The target is a DUF2695 domain-containing protein from Nocardioides.

Target sequence: MSETSVALEAERYLQAVVEAEPQEGECLVCFVTRMVEEHGCDTTYLWARRFRDLRSPTATGLEKRYWERLITCDCLIGHAHRLVQELMVRDVHTDELEPPLHQPSCAGVRRTSTQACANWERVRRA

Starting minibinder sequence: SSEELLEELEEAADELIKNPSEGNAKRFAKLLIQIFNKFIKKSASRSEYKRLHRIVLRVYRFLDEKYDDDSEFFDDFLIFLEAMLERIEKKIQ

A model of the two together, with the target as the first chain:
């Protein structure tokens, strides 16, 4: 194996590690939604815990607060939120609002916040 | 065993329908998550997922049709059941 091939493998690994961490200013909901989209949900709080451990390590009650609202895993964090109407796009064929094809950039939160950014609102029953 | 857990879930469903309370709903939710996680790990059959689906759907339909309270908890519980039904349905297809 050449030195060039080993260097390329190391760069791909490092990029994967960086992409699996919260970006600067990225909120918990944006991060978890992105991670579940890329990696799936193992029915635990894997990605929410990773966010907490890296950004807000003293928020040790995070899982309990989610459980009390029956948000029991990473998938349900995403399912409990929807993009605000201002970020929806109009489908040319149905004339109805739909989520955009690609997740919008996070609106930003303070570093230690575990709250959703301004892009998200809680889903409510009709 | 899977059969025993499904029987426990049926009993939890019956109790929740008889007495809709936060306690009974949380007990149902805990069992449901436990069973779903087990089904994922063991690569459960389509038939097993169909039985799980029937139990969850029965609870969902009862509460959606009969429970007319402005409870924030039960709104969250129904959203939880909707999400779980979607996940189970993907395993059946």
């Amino acid at each position: 194996m050449s030195e060039t091939s080993v260097a390329l493998e190391a760069e791909r690994y490092l990029q994967a590690v960086v992409e699996a961490e919260p970006q600067e200013g990225e909120c918990l909901v944006c991060f978890v939604t992105r991670m579940v989209e890329e990696h799936g949900c193992d029915t635990t709080y894997l990605w929410a815990r990773r966010f907490r451990d890296l950004r807000s390590p003293t928020a040790t009650g995070l899982e309990k607060r989610y459980w009390e609202r029956l948000i029991t895993c990473d998938c349900l964090i995403g399912h409990a939120h929807r993009l605000v109407q201002e970020l929806m796009v109009r489908d040319v064929h149905t004339d109805e609002l739909e989520p955009p094809l690609h997740q919008p950039s996070c609106a930003g939160v303070r570093r230690t916040s575990t709250q959703a950014c301004a892009n998200w609102e809680r889903v409510r029953r009709a | 065993s899977s059969e025993e857990l499904l029987e426990e879930l049926e009993e939890a469903a019956d109790e929740l329908i008889k007495n809709p309370s936060e306690g009974n709903a949380k007990r149902f939710a805990k069992l449901l998550i436990q069973i779903f996680n087990k089904f994922i790990k063991k690569s459960a059959s389509r038939s097993e997922y169909k039985r799980l689906h029937r139990i969850v759907l029965r609870v969902y339909r009862f509460l959606d049709e009969k429970y007319d309270d402005d409870s924030e908890f039960f709104d969250d519980f129904l959203i939880f059941l909707e999400a779980m039904l979607e996940r189970i349905e993907k395993k059946i297809q």

All structures and binding outcomes here are computer predictions, not measurements.

## Design 1: Ile33His

The substitution Ile33His ranked far better than the starting binder and became the incumbent. In the binder's second helix, histidine packed against the target's Trp67 and Thr72, as isoleucine had, while binder Lys26 lost its salt bridge to target Glu68. A flat, polar ring may suit a tryptophan and a threonine better than a branched hydrocarbon does, but the contacts alone did not explain so large a gain.

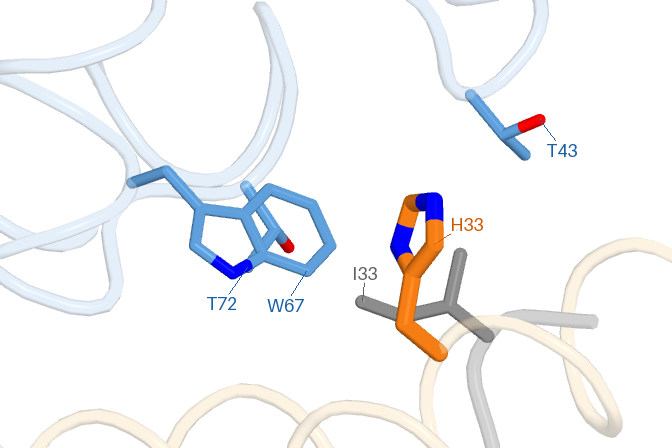
Ile33His beside target Thr43, Trp67 and Thr72, with the old side chain gray, the new one orange and target residues blue. Only one of the repeated predictions is pictured each time, with dashes for its possible hydrogen bonds; the description keeps to bonds found in a majority of the models.

## Design 2: Lys26Arg

With Lys26Arg, the design ranked better and replaced the incumbent. The lysine, also in the second helix, no longer had a steady partner. Arginine lay against target Glu68 and hydrogen-bonded to its backbone, plausibly helped by the reach and multiple donors of its guanidinium group.

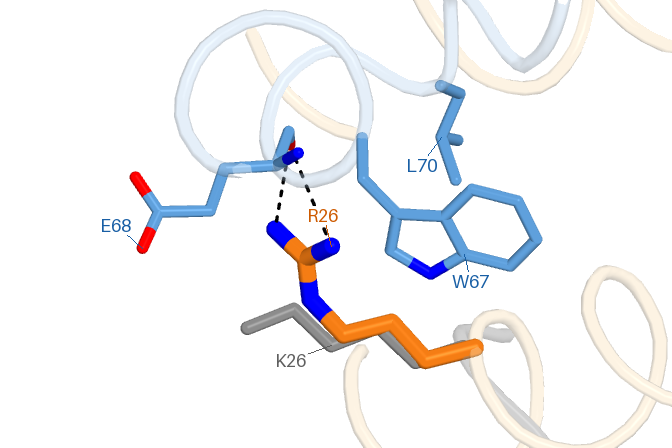
Lys26Arg with target Trp67, Glu68 and Leu70.

## Design 3: Ala29Leu

Ala29Leu ranked worse and was dropped. The second-helix alanine had only grazed target Leu70, whereas leucine pressed against target Trp67, Leu70 and Thr72. Meanwhile, binder Phe80 lost its packing on Leu70, and binder Ala83 lost its packing on target Leu76. The larger side chain probably crowded the fourth helix away from its partners.

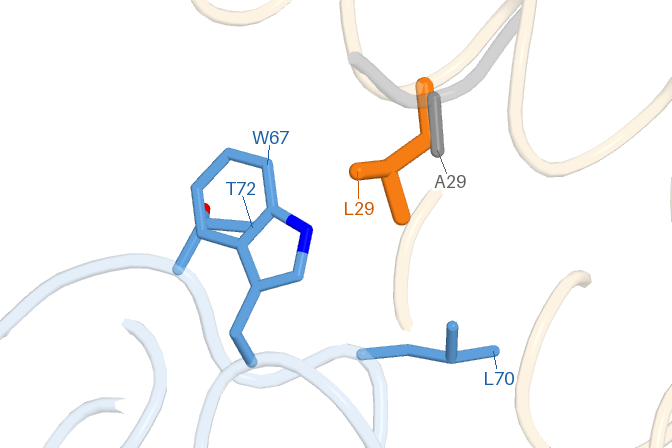
Ala29Leu with target Trp67, Leu70 and Thr72.

## Design 4: Asn37Ser/Asp75Asn/Ala83Gly/Arg87Met

The combination Asn37Ser/Asp75Asn/Ala83Gly/Arg87Met ranked better, and all four substitutions were carried forward. In the binder's second helix, Ser37 kept asparagine's hydrogen bond and packing with target Thr43. In the fourth, Asn75 packed on target Arg125 and hydrogen-bonded to its backbone, where aspartate had made only glancing contact.

Binder Gly83 traded alanine's packing on target Leu76 and His79 for a backbone hydrogen bond to His79, perhaps because losing the methyl group allowed a closer approach. Binder Met87 kept arginine's contact with Leu76 and added target Cys75, both suitable neighbors for a nonpolar chain. Binder Arg26 stopped packing on target Glu68. No single substitution could be credited with the gain.

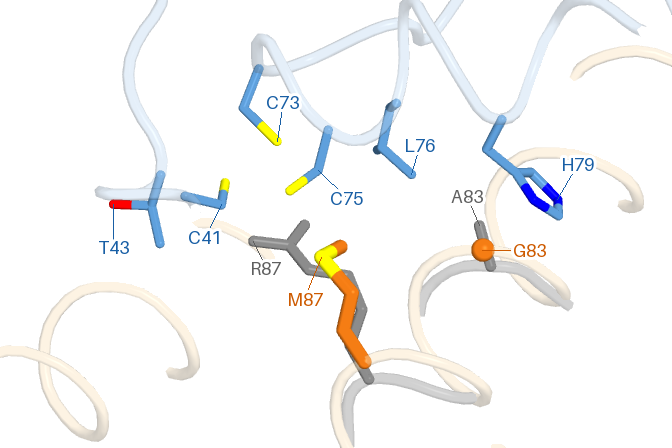
Arg87Met and Ala83Gly with target residues including Cys75, Leu76 and His79.

## Design 5: Phe36Arg

Phe36Arg left the ranking about where it was, so the incumbent stayed. Both side chains packed on target Thr43 from the second helix. Arginine's hydrocarbon stem can stand in for a ring in such a contact, suggesting that aromaticity was not required.

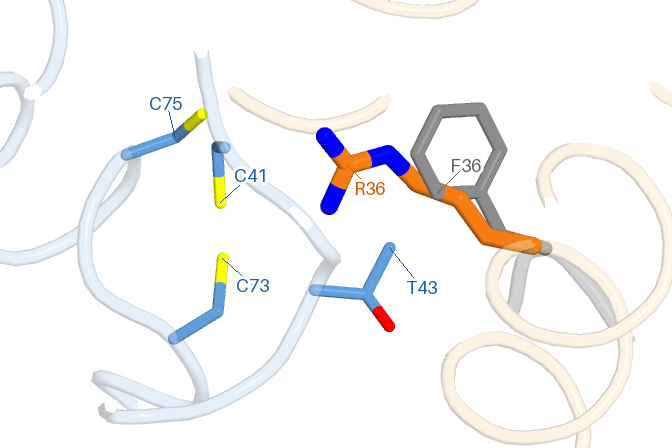
Phe36Arg with target Cys41, Thr43, Cys73 and Cys75.

## Design 6: Lys30Ala

Lys30Ala ranked about level with the incumbent and was not kept. Lysine had lain against target Trp67, which alanine hardly reached. This second-helix contact apparently contributed little, perhaps because binder His33 also covered the tryptophan.

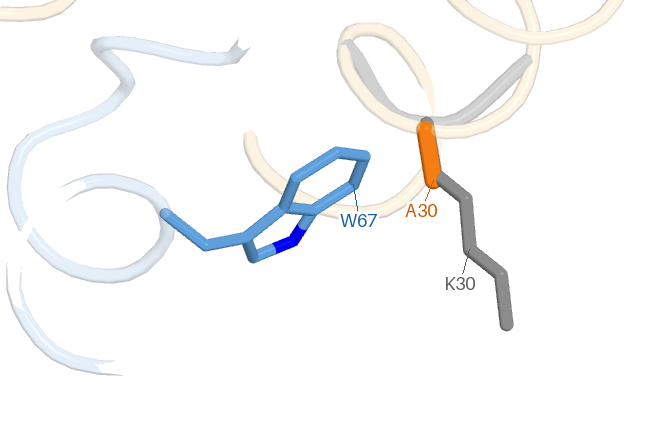
Lys30Ala with target Trp67.

## Design 7: Phe80Tyr

No real change in rank followed Phe80Tyr, and phenylalanine was retained. In the fourth helix, tyrosine preserved the packing on target Leu70 and Leu76 but lost that on Thr72. The site seemed to tolerate a hydroxyl while an aromatic ring still met the leucines.

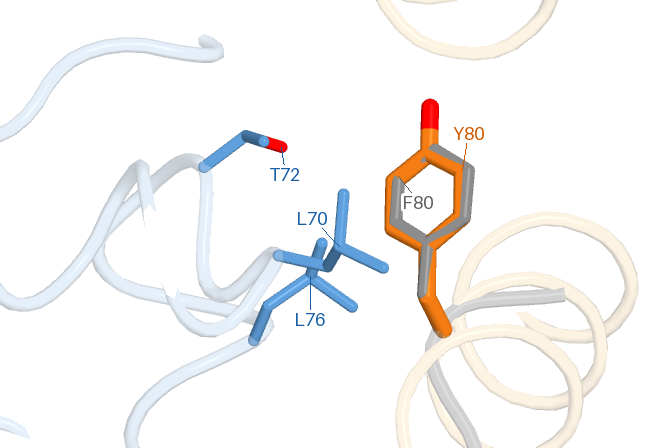
Phe80Tyr with target Leu70, Thr72 and Leu76.

## Design 8: Met87Gln

Met87Gln ranked much like the incumbent, which remained in place. Glutamine kept methionine's contact with target Cys75 but not with Leu76. A polar chain of similar length thus served about equally, suggesting that methionine's hydrophobicity was not decisive.

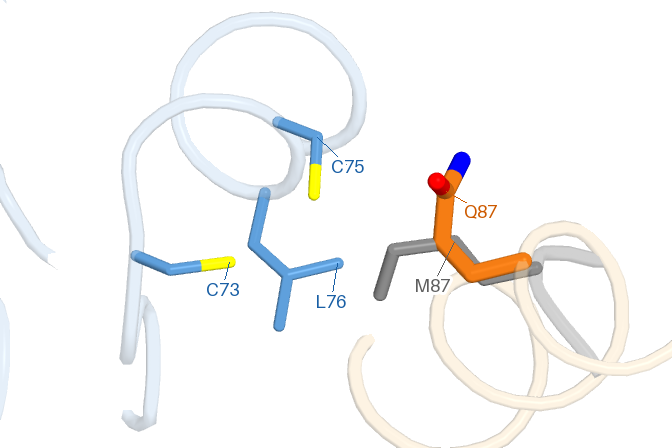
Met87Gln with target Cys73, Cys75 and Leu76.

## Design 9: Glu72Gln/Asn75Phe/Leu78Phe/Phe80Trp

Together, Glu72Gln/Asn75Phe/Leu78Phe/Phe80Trp, all in the fourth helix, ranked worse and were discarded. Binder position 72 merely brushed the target, at Arg69 before and Arg125 after. Phe75 spread across target Val123, Arg124 and Arg125 but lacked asparagine's hydrogen bond, and Phe78 lost leucine's packing on Arg125. Trp80 still packed on target Leu70 and Thr72 and hydrogen-bonded to the latter, but left Leu76.

Elsewhere, the backbones of binder Asp70 and Ser71 gained hydrogen bonds to target Arg125, and binder Met87 reached target Cys73. However, Arg125 lost its hydrogen bond from binder Tyr60, its salt bridge with binder Asp64 and its packing with binder Ile79. The bulkier rings may have displaced this arginine, though no substitution was isolated.

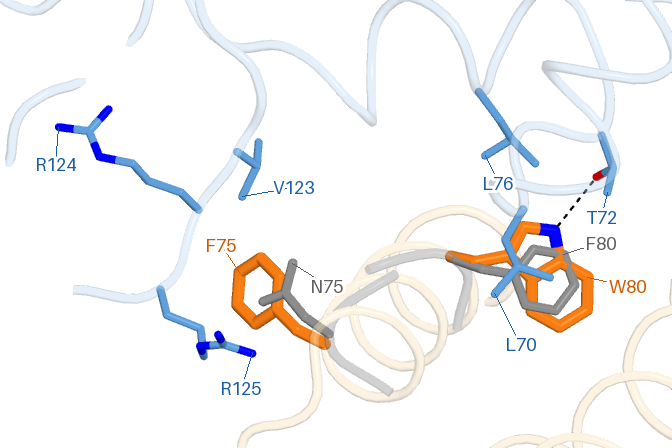
Phe80Trp and Asn75Phe with target Leu70, Thr72, Leu76, Val123, Arg124 and Arg125.

## Design 10: Arg26Val

Arg26Val ranked neither better nor worse to any clear degree, and arginine stayed. Valine lost the hydrogen bond to the backbone of target Glu68 and found no steady contact. That bond was therefore apparently dispensable in this incumbent, which cautions against treating it as the whole explanation for design 2.

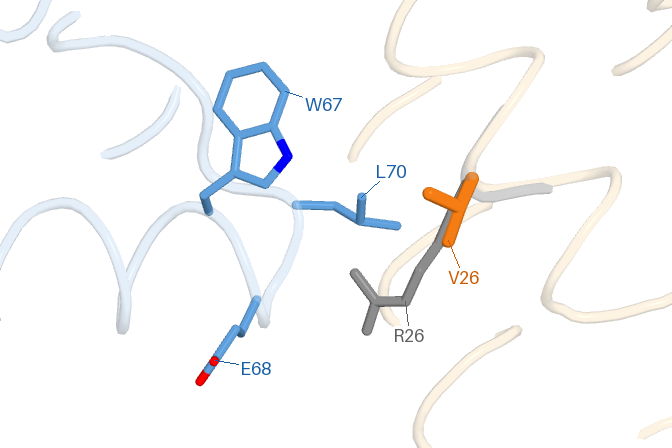
Arg26Val with target Trp67, Glu68 and Leu70.

## Design 11: Asp64Glu/Asp76Trp/Leu78Tyr/Gly83His

The design carrying Asp64Glu/Asp76Trp/Leu78Tyr/Gly83His ranked worse, leaving the incumbent unchanged. In the third helix, Glu64 kept aspartate's charge but not its salt bridge to target Arg125. In the fourth, Trp76 replaced salt bridges to target Arg69 and Arg122 with packing on Glu68 and Arg69. Tyr78 packed on Arg125 as leucine had, and His83 exchanged glycine's backbone hydrogen bond for packing on target Cys75, Leu76 and His79.

Target Arg125 also lost its contacts with binder Tyr60, Ile79 and Glu82. As in design 9, disruption around this arginine was a plausible cause, although the substitutions could not be separated.

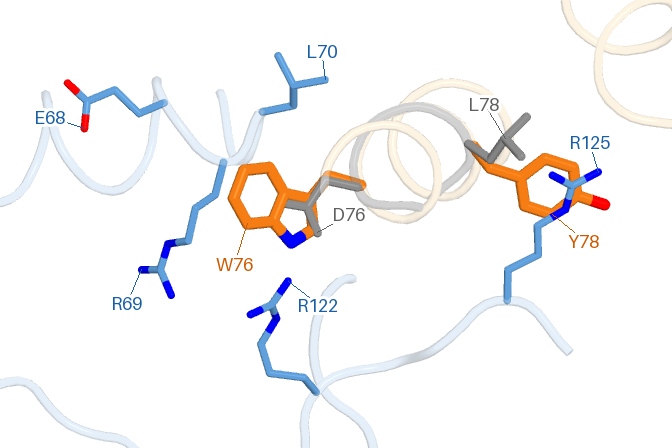
Asp76Trp and Leu78Tyr with target Glu68, Arg69, Leu70, Arg122 and Arg125.

## Design 12: Phe77His

The ranking scarcely moved with Phe77His, which was not adopted. Histidine packed on target Leu70 from the fourth helix just as phenylalanine had, so a smaller, polar ring seemed sufficient. Binder Tyr60 lost its hydrogen bond to target Arg125 without evident cost.

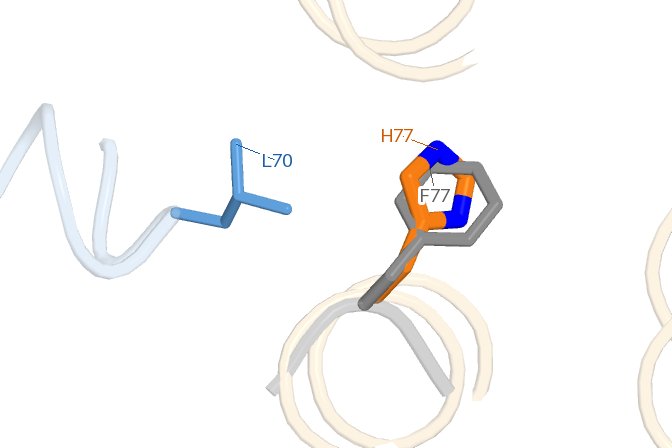
Phe77His with target Leu70.

## Design 13: Asn75Glu

Asn75Glu ranked on a par with the incumbent and was set aside. Glutamate retained asparagine's packing and backbone hydrogen bond with target Arg125, adding packing and a salt bridge with Arg124. The charges were complementary, but such a pair may gain little over its interactions with water.

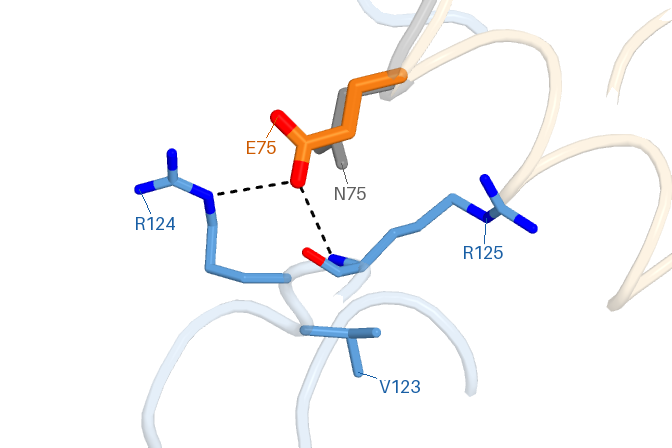
Asn75Glu with target Val123, Arg124 and Arg125.

## Design 14: Asp69Trp

Asp69Trp made no appreciable difference to the ranking and was not retained. The aspartate, in a binder loop, had only skimmed target Ala126, and tryptophan made no lasting contact. The large ring apparently had nothing on the target to pack against.

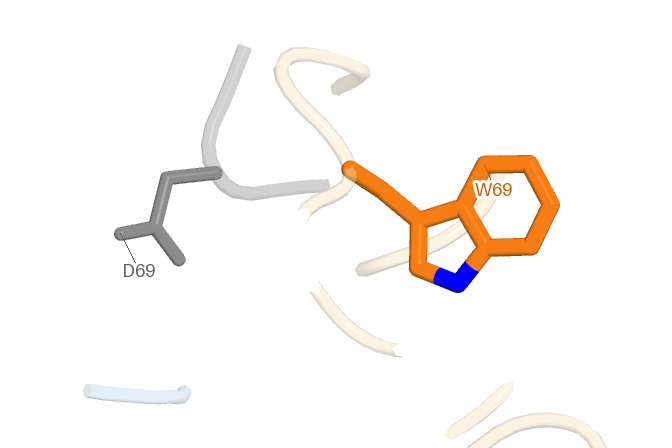
Asp69Trp, with the old binder laid onto the new pose and no target residue near enough to draw.

## Design 15: Tyr60Pro/Leu78Met/Phe80Ala/Gly83Lys

Tyr60Pro/Leu78Met/Phe80Ala/Gly83Lys ranked far worse and was rejected. In the incumbent, binder Tyr60 and Leu78 had engaged target Arg125, binder Phe80 had covered target Leu70, Thr72 and Leu76, and binder Gly83 had hydrogen-bonded to target His79. The new complex could not be modelled with confidence, so its contacts were unknown. Proline may have disrupted the third helix, alanine removed a large nonpolar surface, and lysine may have crowded a close approach. Any of these could have contributed.

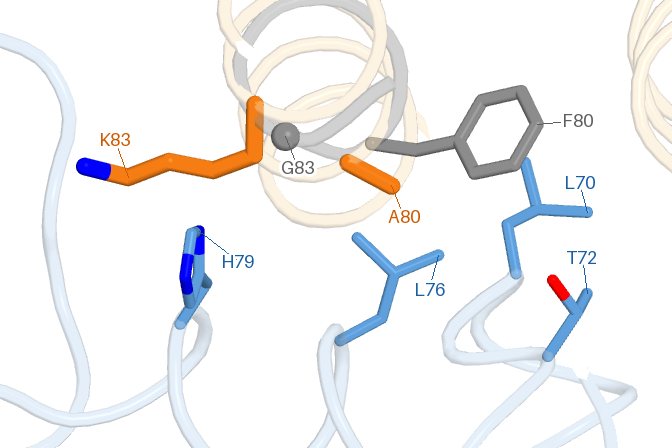
Phe80Ala and Gly83Lys with target Leu70, Thr72, Leu76 and His79.

## Design 16: Tyr67Trp

With Tyr67Trp, the design ranked about the same, and the incumbent stood. Neither ring made steady contact with the target from this binder loop, consistent with a position outside the interface.

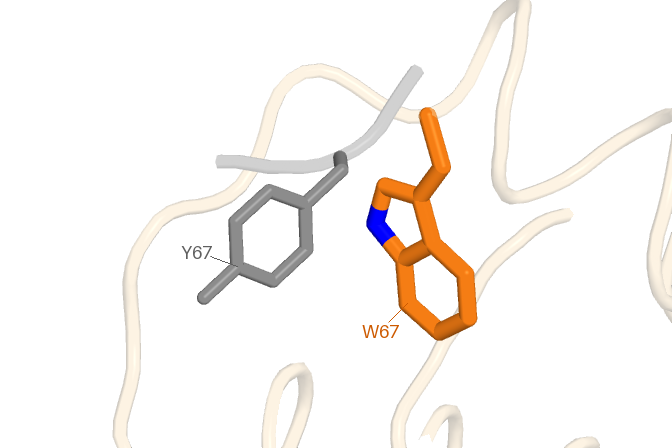
Tyr67Trp, with the old binder superimposed on the new pose and no target residue close enough to show.

## Design 17: Phe73Ser

Phe73Ser also ranked roughly even and was not carried forward. Serine gave up phenylalanine's packing on target Leu70 from the fourth helix, while binder Ala29 gained contact with that leucine, perhaps compensating. Binder Tyr60 lost its hydrogen bond to target Arg125, and binder Asp76 lost its salt bridges to target Arg69 and Arg122. Those polar contacts appeared expendable here.

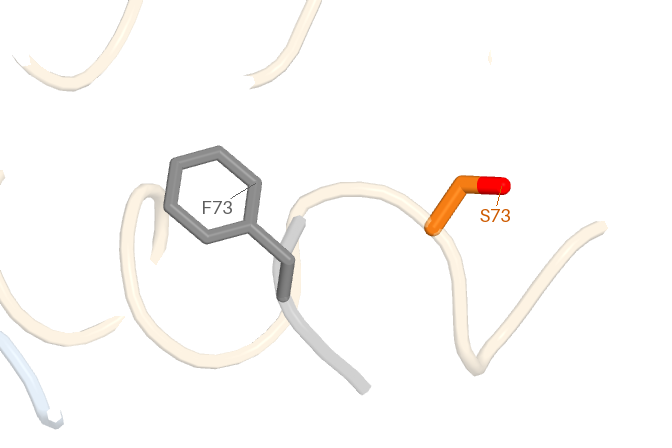
Phe73Ser, with the old binder overlaid on the new pose and no target residue within drawing range.

## What the predictions favored

The best overall was design 4, which carried Lys26Arg/Ile33His/Asn37Ser/Asp75Asn/Ala83Gly/Arg87Met. It ranked far better than the start, with a confidently predicted interface.

Final sequence: SSEELLEELEEAADELIKNPSEGNARRFAKLLHQIFSKFIKKSASRSEYKRLHRIVLRVYRFLDEKYDDDSEFFNDFLIFLEGMLEMIEKKIQ

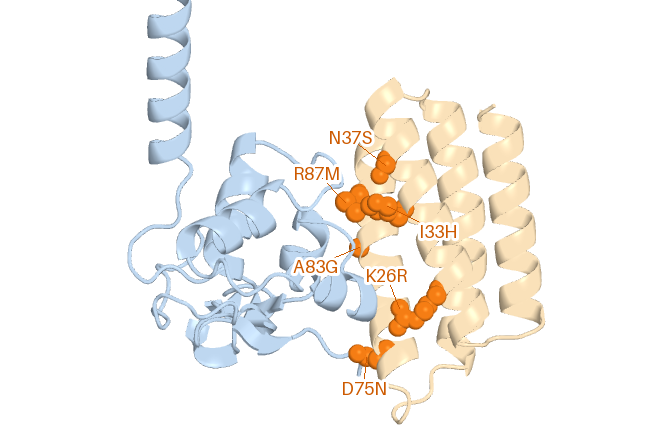
The final complex, with the target pale blue, the binder pale orange and side chains that differ from the start as orange spheres.

The predictions favored a binder whose second and fourth helices shared the target's Trp67, Leu70, Thr72 and Leu76 surface. The clearest preference was histidine over isoleucine at binder position 33. Alanine was preferred to leucine at 29, and either phenylalanine or tyrosine suited 80. Arginine outranked lysine at 26, although valine later served about equally. Ser37, Asn75, Gly83 and Met87 were favored as a group, with glutamate acceptable at 75 and glutamine at 87.

Target Arg125 was held by acidic side chains at binder positions 64 and 82 and aliphatic ones at 78 and 79, an arrangement that seemed worth preserving. Binder positions 30, 36, 73 and 77, and loop positions 67 and 69, tolerated the substitutions tried. The predictions argued against leucine at 29, against combinations that loaded the fourth helix with larger rings, and against pairing a proline in the third helix with changes that included removing the ring at 80.